An arginine in a loop of the target meets the starting binder in three ways: through a backbone hydrogen bond, a salt bridge and side-chain packing. The target is a sigma-70 family RNA polymerase sigma factor, and the binder is a 91-residue minibinder. All structures and binding outcomes here are computed, not measured.

Target: MPAHATYSEDELISLLKAGSQQAFSYLYDHYSKAIYGIIFNIVGEEAEAEDVLQQFFLKVWKSIATYEKEKGRLFTWMLNIARNSAIDFTRSKKAKMENNIRSIEKNVFEINKKHQETINTDHIGLRKLVDNLKADHREIINLAYYEGYTQEEIALKLNMPLGSVKTKVRQAILQLRSIMGK

Starting binder: SFDFFLDDEDFRKELVNFGLDQLKSKADRYSDQEDLIDSVEIDLIFFFAIVKIFNDPDQMSEFVEEVLEFFEENEDEDLDTIKRKFREKFL

Here is the predicted structure of the unmutated complex.
Amino acid sequence: MPAHATYSEDELISLLKAGSQQAFSYLYDHYSKAIYGIIFNIVGEEAEAEDVLQQFFLKVWKSIATYEKEKGRLFTWMLNIARNSAIDFTRSKKAKMENNIRSIEKNVFEINKKHQETINTDHIGLRKLVDNLKADHREIINLAYYEGYTQEEIALKLNMPLGSVKTKVRQAILQLRSIMGK
Amino acid sequence: SFDFFLDDEDFRKELVNFGLDQLKSKADRYSDQEDLIDSVEIDLIFFFAIVKIFNDPDQMSEFVEEVLEFFEENEDEDLDTIKRKFREKFL
Repeated sequence: MPAHATYSEDELISLLKAGSQQAFSYLYDHYSKAIYGIIFNIVGEEAEAEDVLQQFFLKVWKSIATYEKEKGRLFTWMLNIARNSAIDFTRSKKAKMENNIRSIEKNVFEINKKHQETINTDHIGLRKLVDNLKADHREIINLAYYEGYTQEEIALKLNMPLGSVKTKVRQAILQLRSIMGK
Repeated sequence: SFDFFLDDEDFRKELVNFGLDQLKSKADRYSDQEDLIDSVEIDLIFFFAIVKIFNDPDQMSEFVEEVLEFFEENEDEDLDTIKRKFREKFL
């Protein structure tokens, strides 16, 4: 209701730190769409993004006592948690998939179908930013931003000279800046 | 739409503090400072893209460009000097 639906950021933070369930419901109602979008752009699959979103709110519940307003706004703090949670999930999924391949797991056909559907889904404008990149720049940005690899790690992963990776990163940044200004 | 920031000054302070946090948190992972700076520039672009979804940031893109230009102009300075100049110029 309108009278209940508005907390100042300071009020919201104080109530969250006090463990108020009503404050957490407000947080969910007002932030979950943004946080889901961030998570989905990293994990790329709806059911997985929903799972990571739930884990995100649990992490916020456990960690809100450590939040310090002087170091940044609540949104910025949550953005970092959401991104890190999604990256950790993606890395854990890749390790689990490698183990499944080694154990000769079934359903390879179904896995490929789900991955294709996930790749084609766009839930917020961040995917538009990335989709406007040239294909080789998009691959570099996915590894650098969504998977969190350094340029050295990308070079090893792609079996590409480090200098070539650095050039492609720089070119991708220039393309992103051009898109950002529109 | 939900506004995460009070005004343009609030956004500017948040962007700058985010950049400082990324420089600090990522420093140990990068042996090449130019690579660190490129990574932080990507983080800043995506921070703005997320904010743009939830705010009307007509003037914010110009400020983001100013911050990116600062990093490109100062990439050859040592990291402590970059952080100090960054704070002095934008905070």

That arginine is target R73. Nearby, the binder's second helix lies along a hydrophobic surface flanked by charged residues. Every substitution below is in the binder, and each variant is built on and compared with the current lead, initially the starting design.

## Variant 1

Should we worry that D10W, F47H and E65V might wreck binding?

Result: Yes, binding is predicted to worsen. Binder positions 10 and 65 give up salt bridges to target R73 and R177, and their replacements only graze the target. H47 keeps contact with target L79 and adds F75. The lost charge pairs are a plausible cause, though no substitution is tested alone.

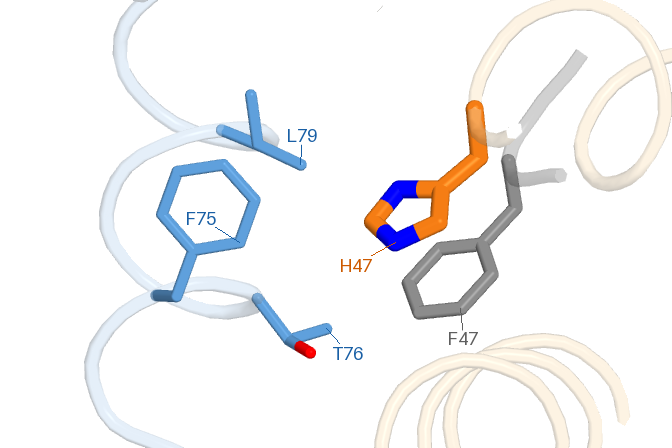
F47H beside target F75, T76 and L79, with the old side chain gray, the new one orange and target residues blue. Here and below, any dashes link polar atoms that lie close in one sampled model; the text goes by what most predictions agree on, which may be fewer bonds.

## Variant 2

Does I45L make the association less stable?

Result: Yes, the modelled association is less stable. In the second helix, leucine keeps isoleucine's contacts with target L176 and M180 and adds R177. Binder A49 gains contact with M180, but V64 and E65 lose it, suggesting that the different branching disturbs neighboring packing.

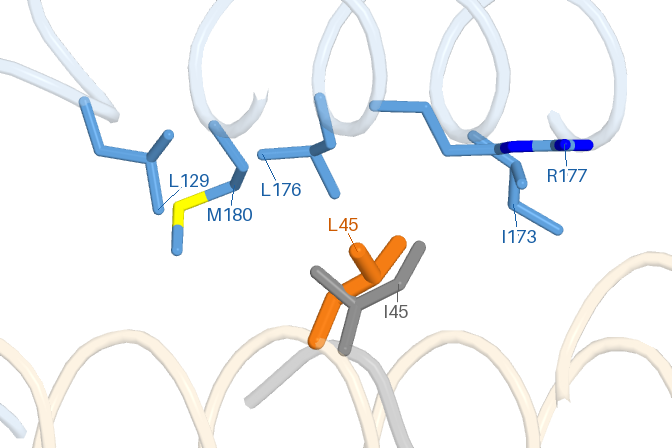
I45L among target I173, L176, R177 and M180.

## Variant 3

Is the F2E version a better binder than the current lead?

Result: No, it is predicted to be poorer. In the binder's opening loop, F2 rests against target Y31, whereas glutamate finds no lasting partner. A charged side chain probably cannot replace that ring contact.

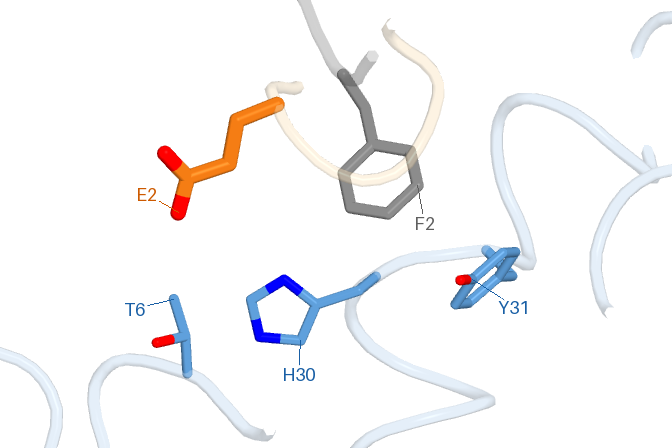
F2E near target H30 and Y31.

## Variant 4

Would F46Y bind less well than the current lead?

Result: Yes, weaker binding is predicted. Binder F46 nestles among target L126, L129, V130, I141, Y145, Y146 and L176. Tyrosine loses L129, Y146 and L176, so its hydroxyl seems ill suited to this largely hydrophobic pocket.

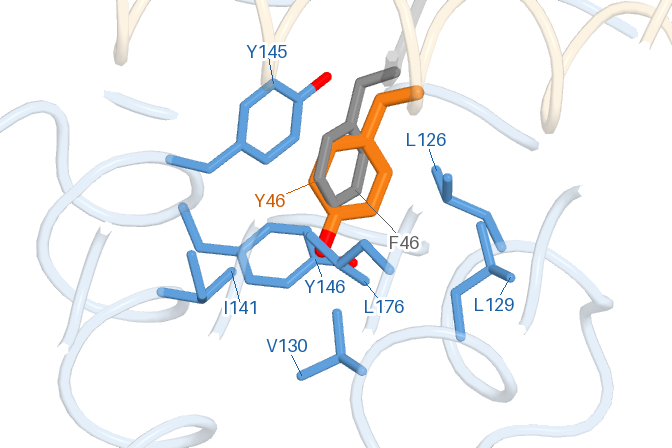
F46Y among target L126, L129, V130, I141, Y145, Y146 and L176.

## Variant 5

Is there reason to fear that K13R and F47Y will harm binding?

Result: No, they are predicted to enhance it, and this becomes the current lead. Y47 retains phenylalanine's contact with target L79, while also packing against and hydrogen bonding to target T76. Here a hydroxyl has a polar partner. Neither side chain at binder position 13 holds a contact, so F47Y is the likelier contributor, although it is not isolated.

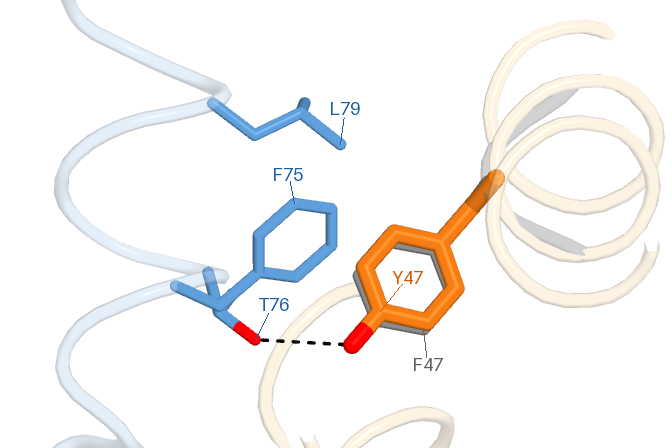
F47Y beside target F75, T76 and L79.

## Variant 6

Do D35F, E41R and K52A destabilize the association?

Result: Yes, the computed association is far less stable, and no reliable binding arrangement emerges. In the lead, binder D35 touches target Q151, E41 pairs with target R170, and K52 only brushes target M180. Placing arginine opposite R170 could turn attraction into repulsion, but the three effects cannot be separated.

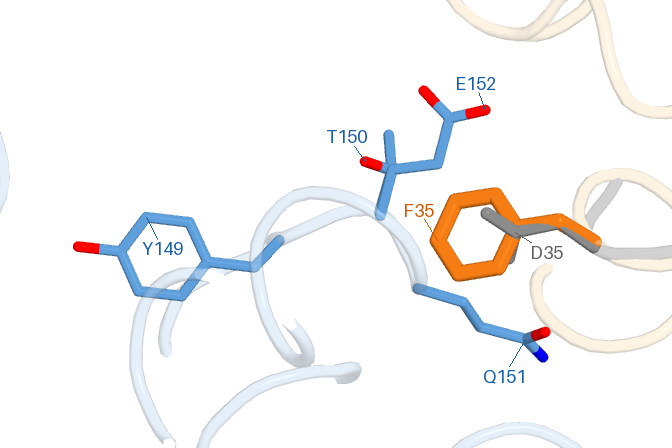
D35F near target T150, Q151 and E152, with the variant laid onto the earlier design's pose.

## Variant 7

Does I53Q make a better binder?

Result: Yes, it is the better binder by prediction and becomes the current lead. Isoleucine contacts target I124 and L126, while glutamine lies against the target's loop residues I124 and G125. A flexible polar side chain may suit this edge of the hydrophobic surface. Binder D3 also gains a backbone hydrogen bond to target R73, and binder F54 reaches target F75, though the opening loop sheds some packing.

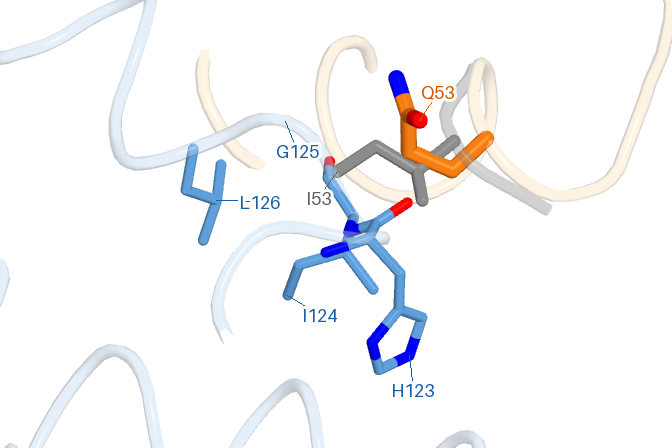
I53Q beside target H123, I124, G125 and L126.

## Variant 8

Would S1M bind less well than the current lead?

Result: Yes, far less well in the prediction. The binder's terminal serine skims target T6, Y26 and H30, and methionine makes no stable contact. Binder F54 loses target F75, while binder F4 gains target Y31. These small changes do not explain so large a drop.

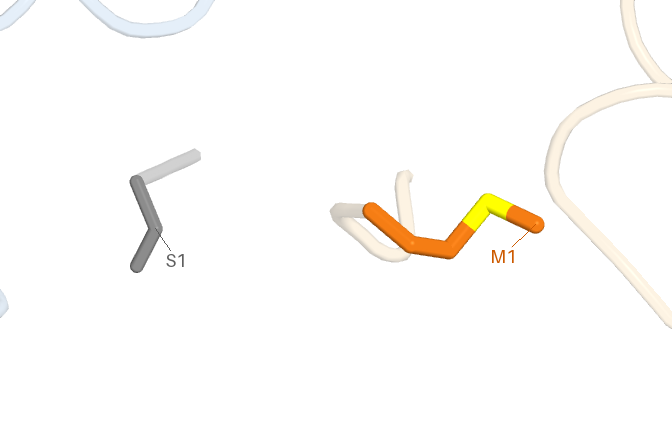
S1M with the old binder laid onto the new pose and no target residue close enough to draw.

## Variant 9

Should F4K worry us?

Result: Yes, binding is expected to worsen. Binder F4 packs against target F75 and hydrogen bonds through its backbone to target R73. Lysine keeps neither contact, and binder D3 also lets go of R73. Binder F5 and L6 pick up contacts, apparently without replacing the ring's role in positioning the loop.

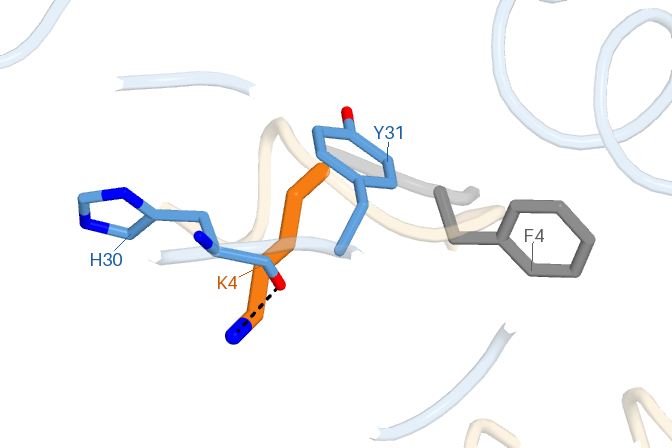
F4K near target H30 and Y31, with the old binder laid onto the new pose.

## Variant 10

Do F4G and L68A make the association less stable?

Result: Yes, much less stable as modelled. G4 preserves the backbone bond to target R73 but has no side chain to meet target F75. In the third helix, A68 scarcely reaches target R177, which leucine packed against. Removing packing at two separate places probably costs binding, in unknown shares.

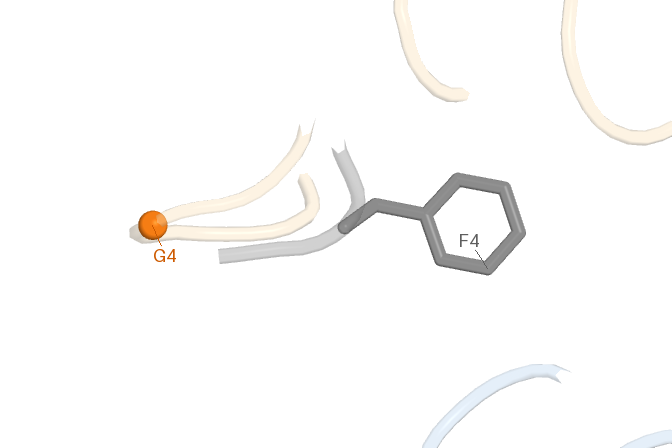
F4G with the old binder laid onto the new pose and no target residue close enough to draw.

## Variant 11

Is a version with F2E and F54Y better than the current lead?

Result: No, it is predicted to be a poorer binder. E2 loses phenylalanine's contacts with target Y31 and F75, while Y54 keeps target A34 but loses F75. Binder D3 and F4 also lose their backbone bonds to target R73. F2E was unfavorable alone, making it the likelier cause.

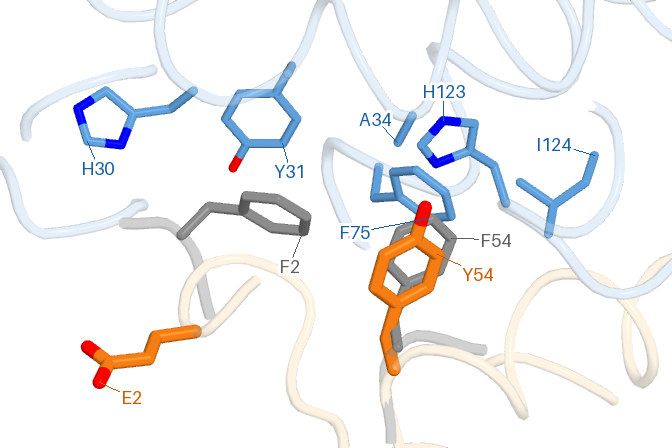
F54Y and F2E near target H30, Y31, A34 and F75.

## Variant 12

Would a variant with S31N and D35R bind less well?

Result: Yes, predicted binding is far weaker, and the binder shifts on the target. N31 loses serine's hydrogen bond to target E152. R35 trades aspartate's salt bridge with target K166 for one with E152 and loses a backbone bond to target Q151. The new charge pair seems unable to compensate.

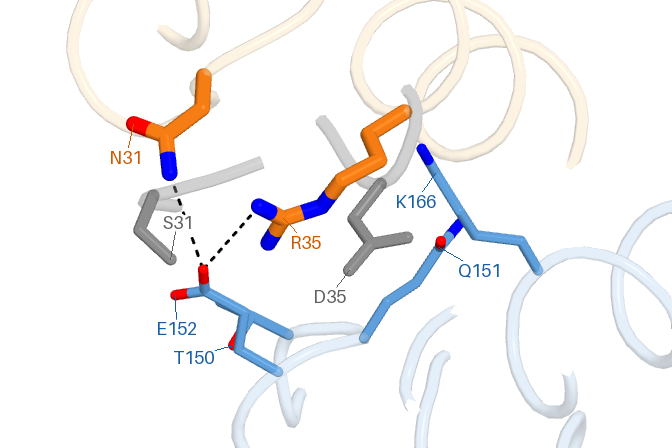
D35R and S31N beside target T150, Q151, E152 and K166.

## Variant 13

Might D10E, F54Y and E69D spoil binding?

Result: No, they should enhance it, according to the prediction, and all three enter the current lead. D69 forms a salt bridge with target R177, which the longer glutamate hardly reached. E10 loses a faint contact with target R73, and Y54 now only grazes target A34 and F75. Meanwhile, binder F2 gains A34, F5 takes over F4's backbone bond to R73, and L6 packs against that arginine. The new salt bridge and rearranged loop may both help, but no single substitution can be credited.

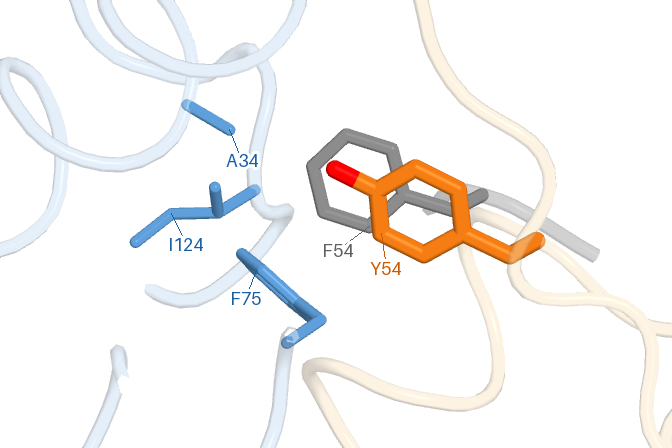
F54Y near target A34, F75 and I124.

## Variant 14

Does Q53Y make the association less stable?

Result: Yes, computed stability falls. Tyrosine touches target I124 and G125 just as glutamine does, and contacts are even gained elsewhere, so they leave the decline unexplained. Since glutamine also outperforms isoleucine, this position may prefer a slender polar side chain.

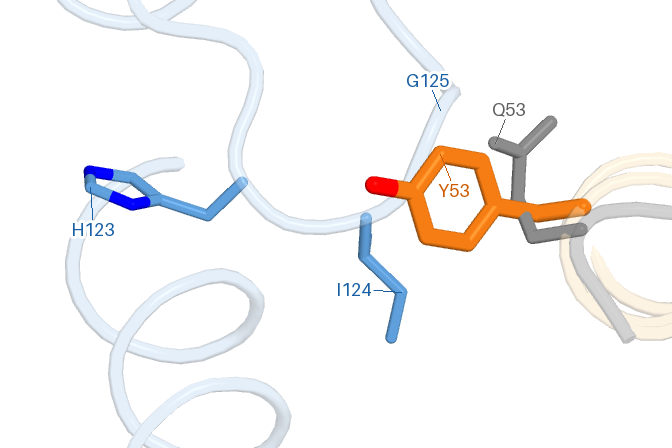
Q53Y beside target H123, I124 and G125.

## Variant 15

Do Y30H and F48I make a better binder?

Result: No, the two designs are predicted to be on par, and the current lead stays. H30 preserves packing against target T150, and I48 against target M180. Nearby, binder S31 loses its bond to target E152, while binder E34 gains a salt bridge with target K166, changes that may offset each other.

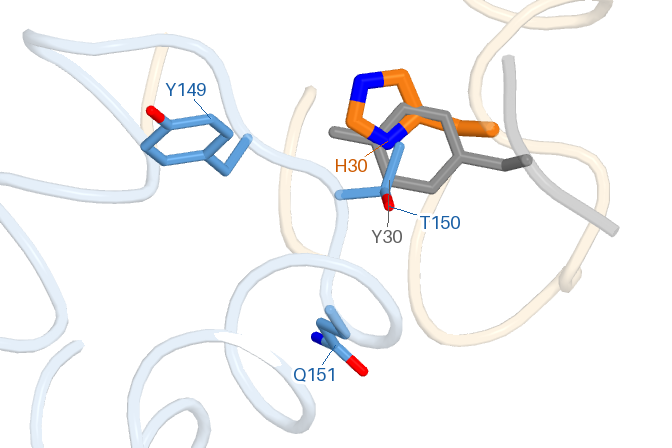
Y30H beside target Y149, T150 and Q151.

## What the predictions favor

The best design is variant 13, carrying D10E, K13R, F47Y, I53Q, F54Y and E69D. It is predicted to bind far better than the start, with a confidently modelled interface.

Final binder: SFDFFLDDEEFRRELVNFGLDQLKSKADRYSDQEDLIDSVEIDLIFYFAIVKQYNDPDQMSEFVEEVLDFFEENEDEDLDTIKRKFREKFL

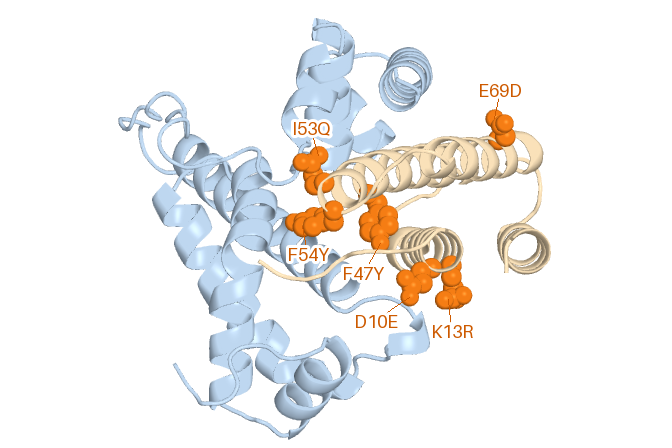
The final complex, with the target pale blue, the binder pale orange and side chains that differ from the start as orange spheres.

The predictions favor a hydrophobic center on the binder's second helix: phenylalanine at 46 in the pocket around target L126, I141 and Y145, and isoleucine at 45 against target L176 and M180. Polar groups fit at its margins, with tyrosine at 47 reaching target T76 and glutamine at 53 beside target I124 and G125. The opening loop does best with serine at 1, phenylalanines at 2 and 4 near target Y31 and F75, and backbone bonds to target R73.

Around this center, the favored design places acidic residues opposite the target's basic ones: binder D35 at K166, D38 at R170, and E65, D69 and E72 at R177. The predictions argue against a hydroxyl at binder 46, leucine at 45, tyrosine at 53, methionine at 1 and charges replacing the loop's rings. Removing or reversing the acidic charges also looks costly, although that evidence comes only from combined substitutions.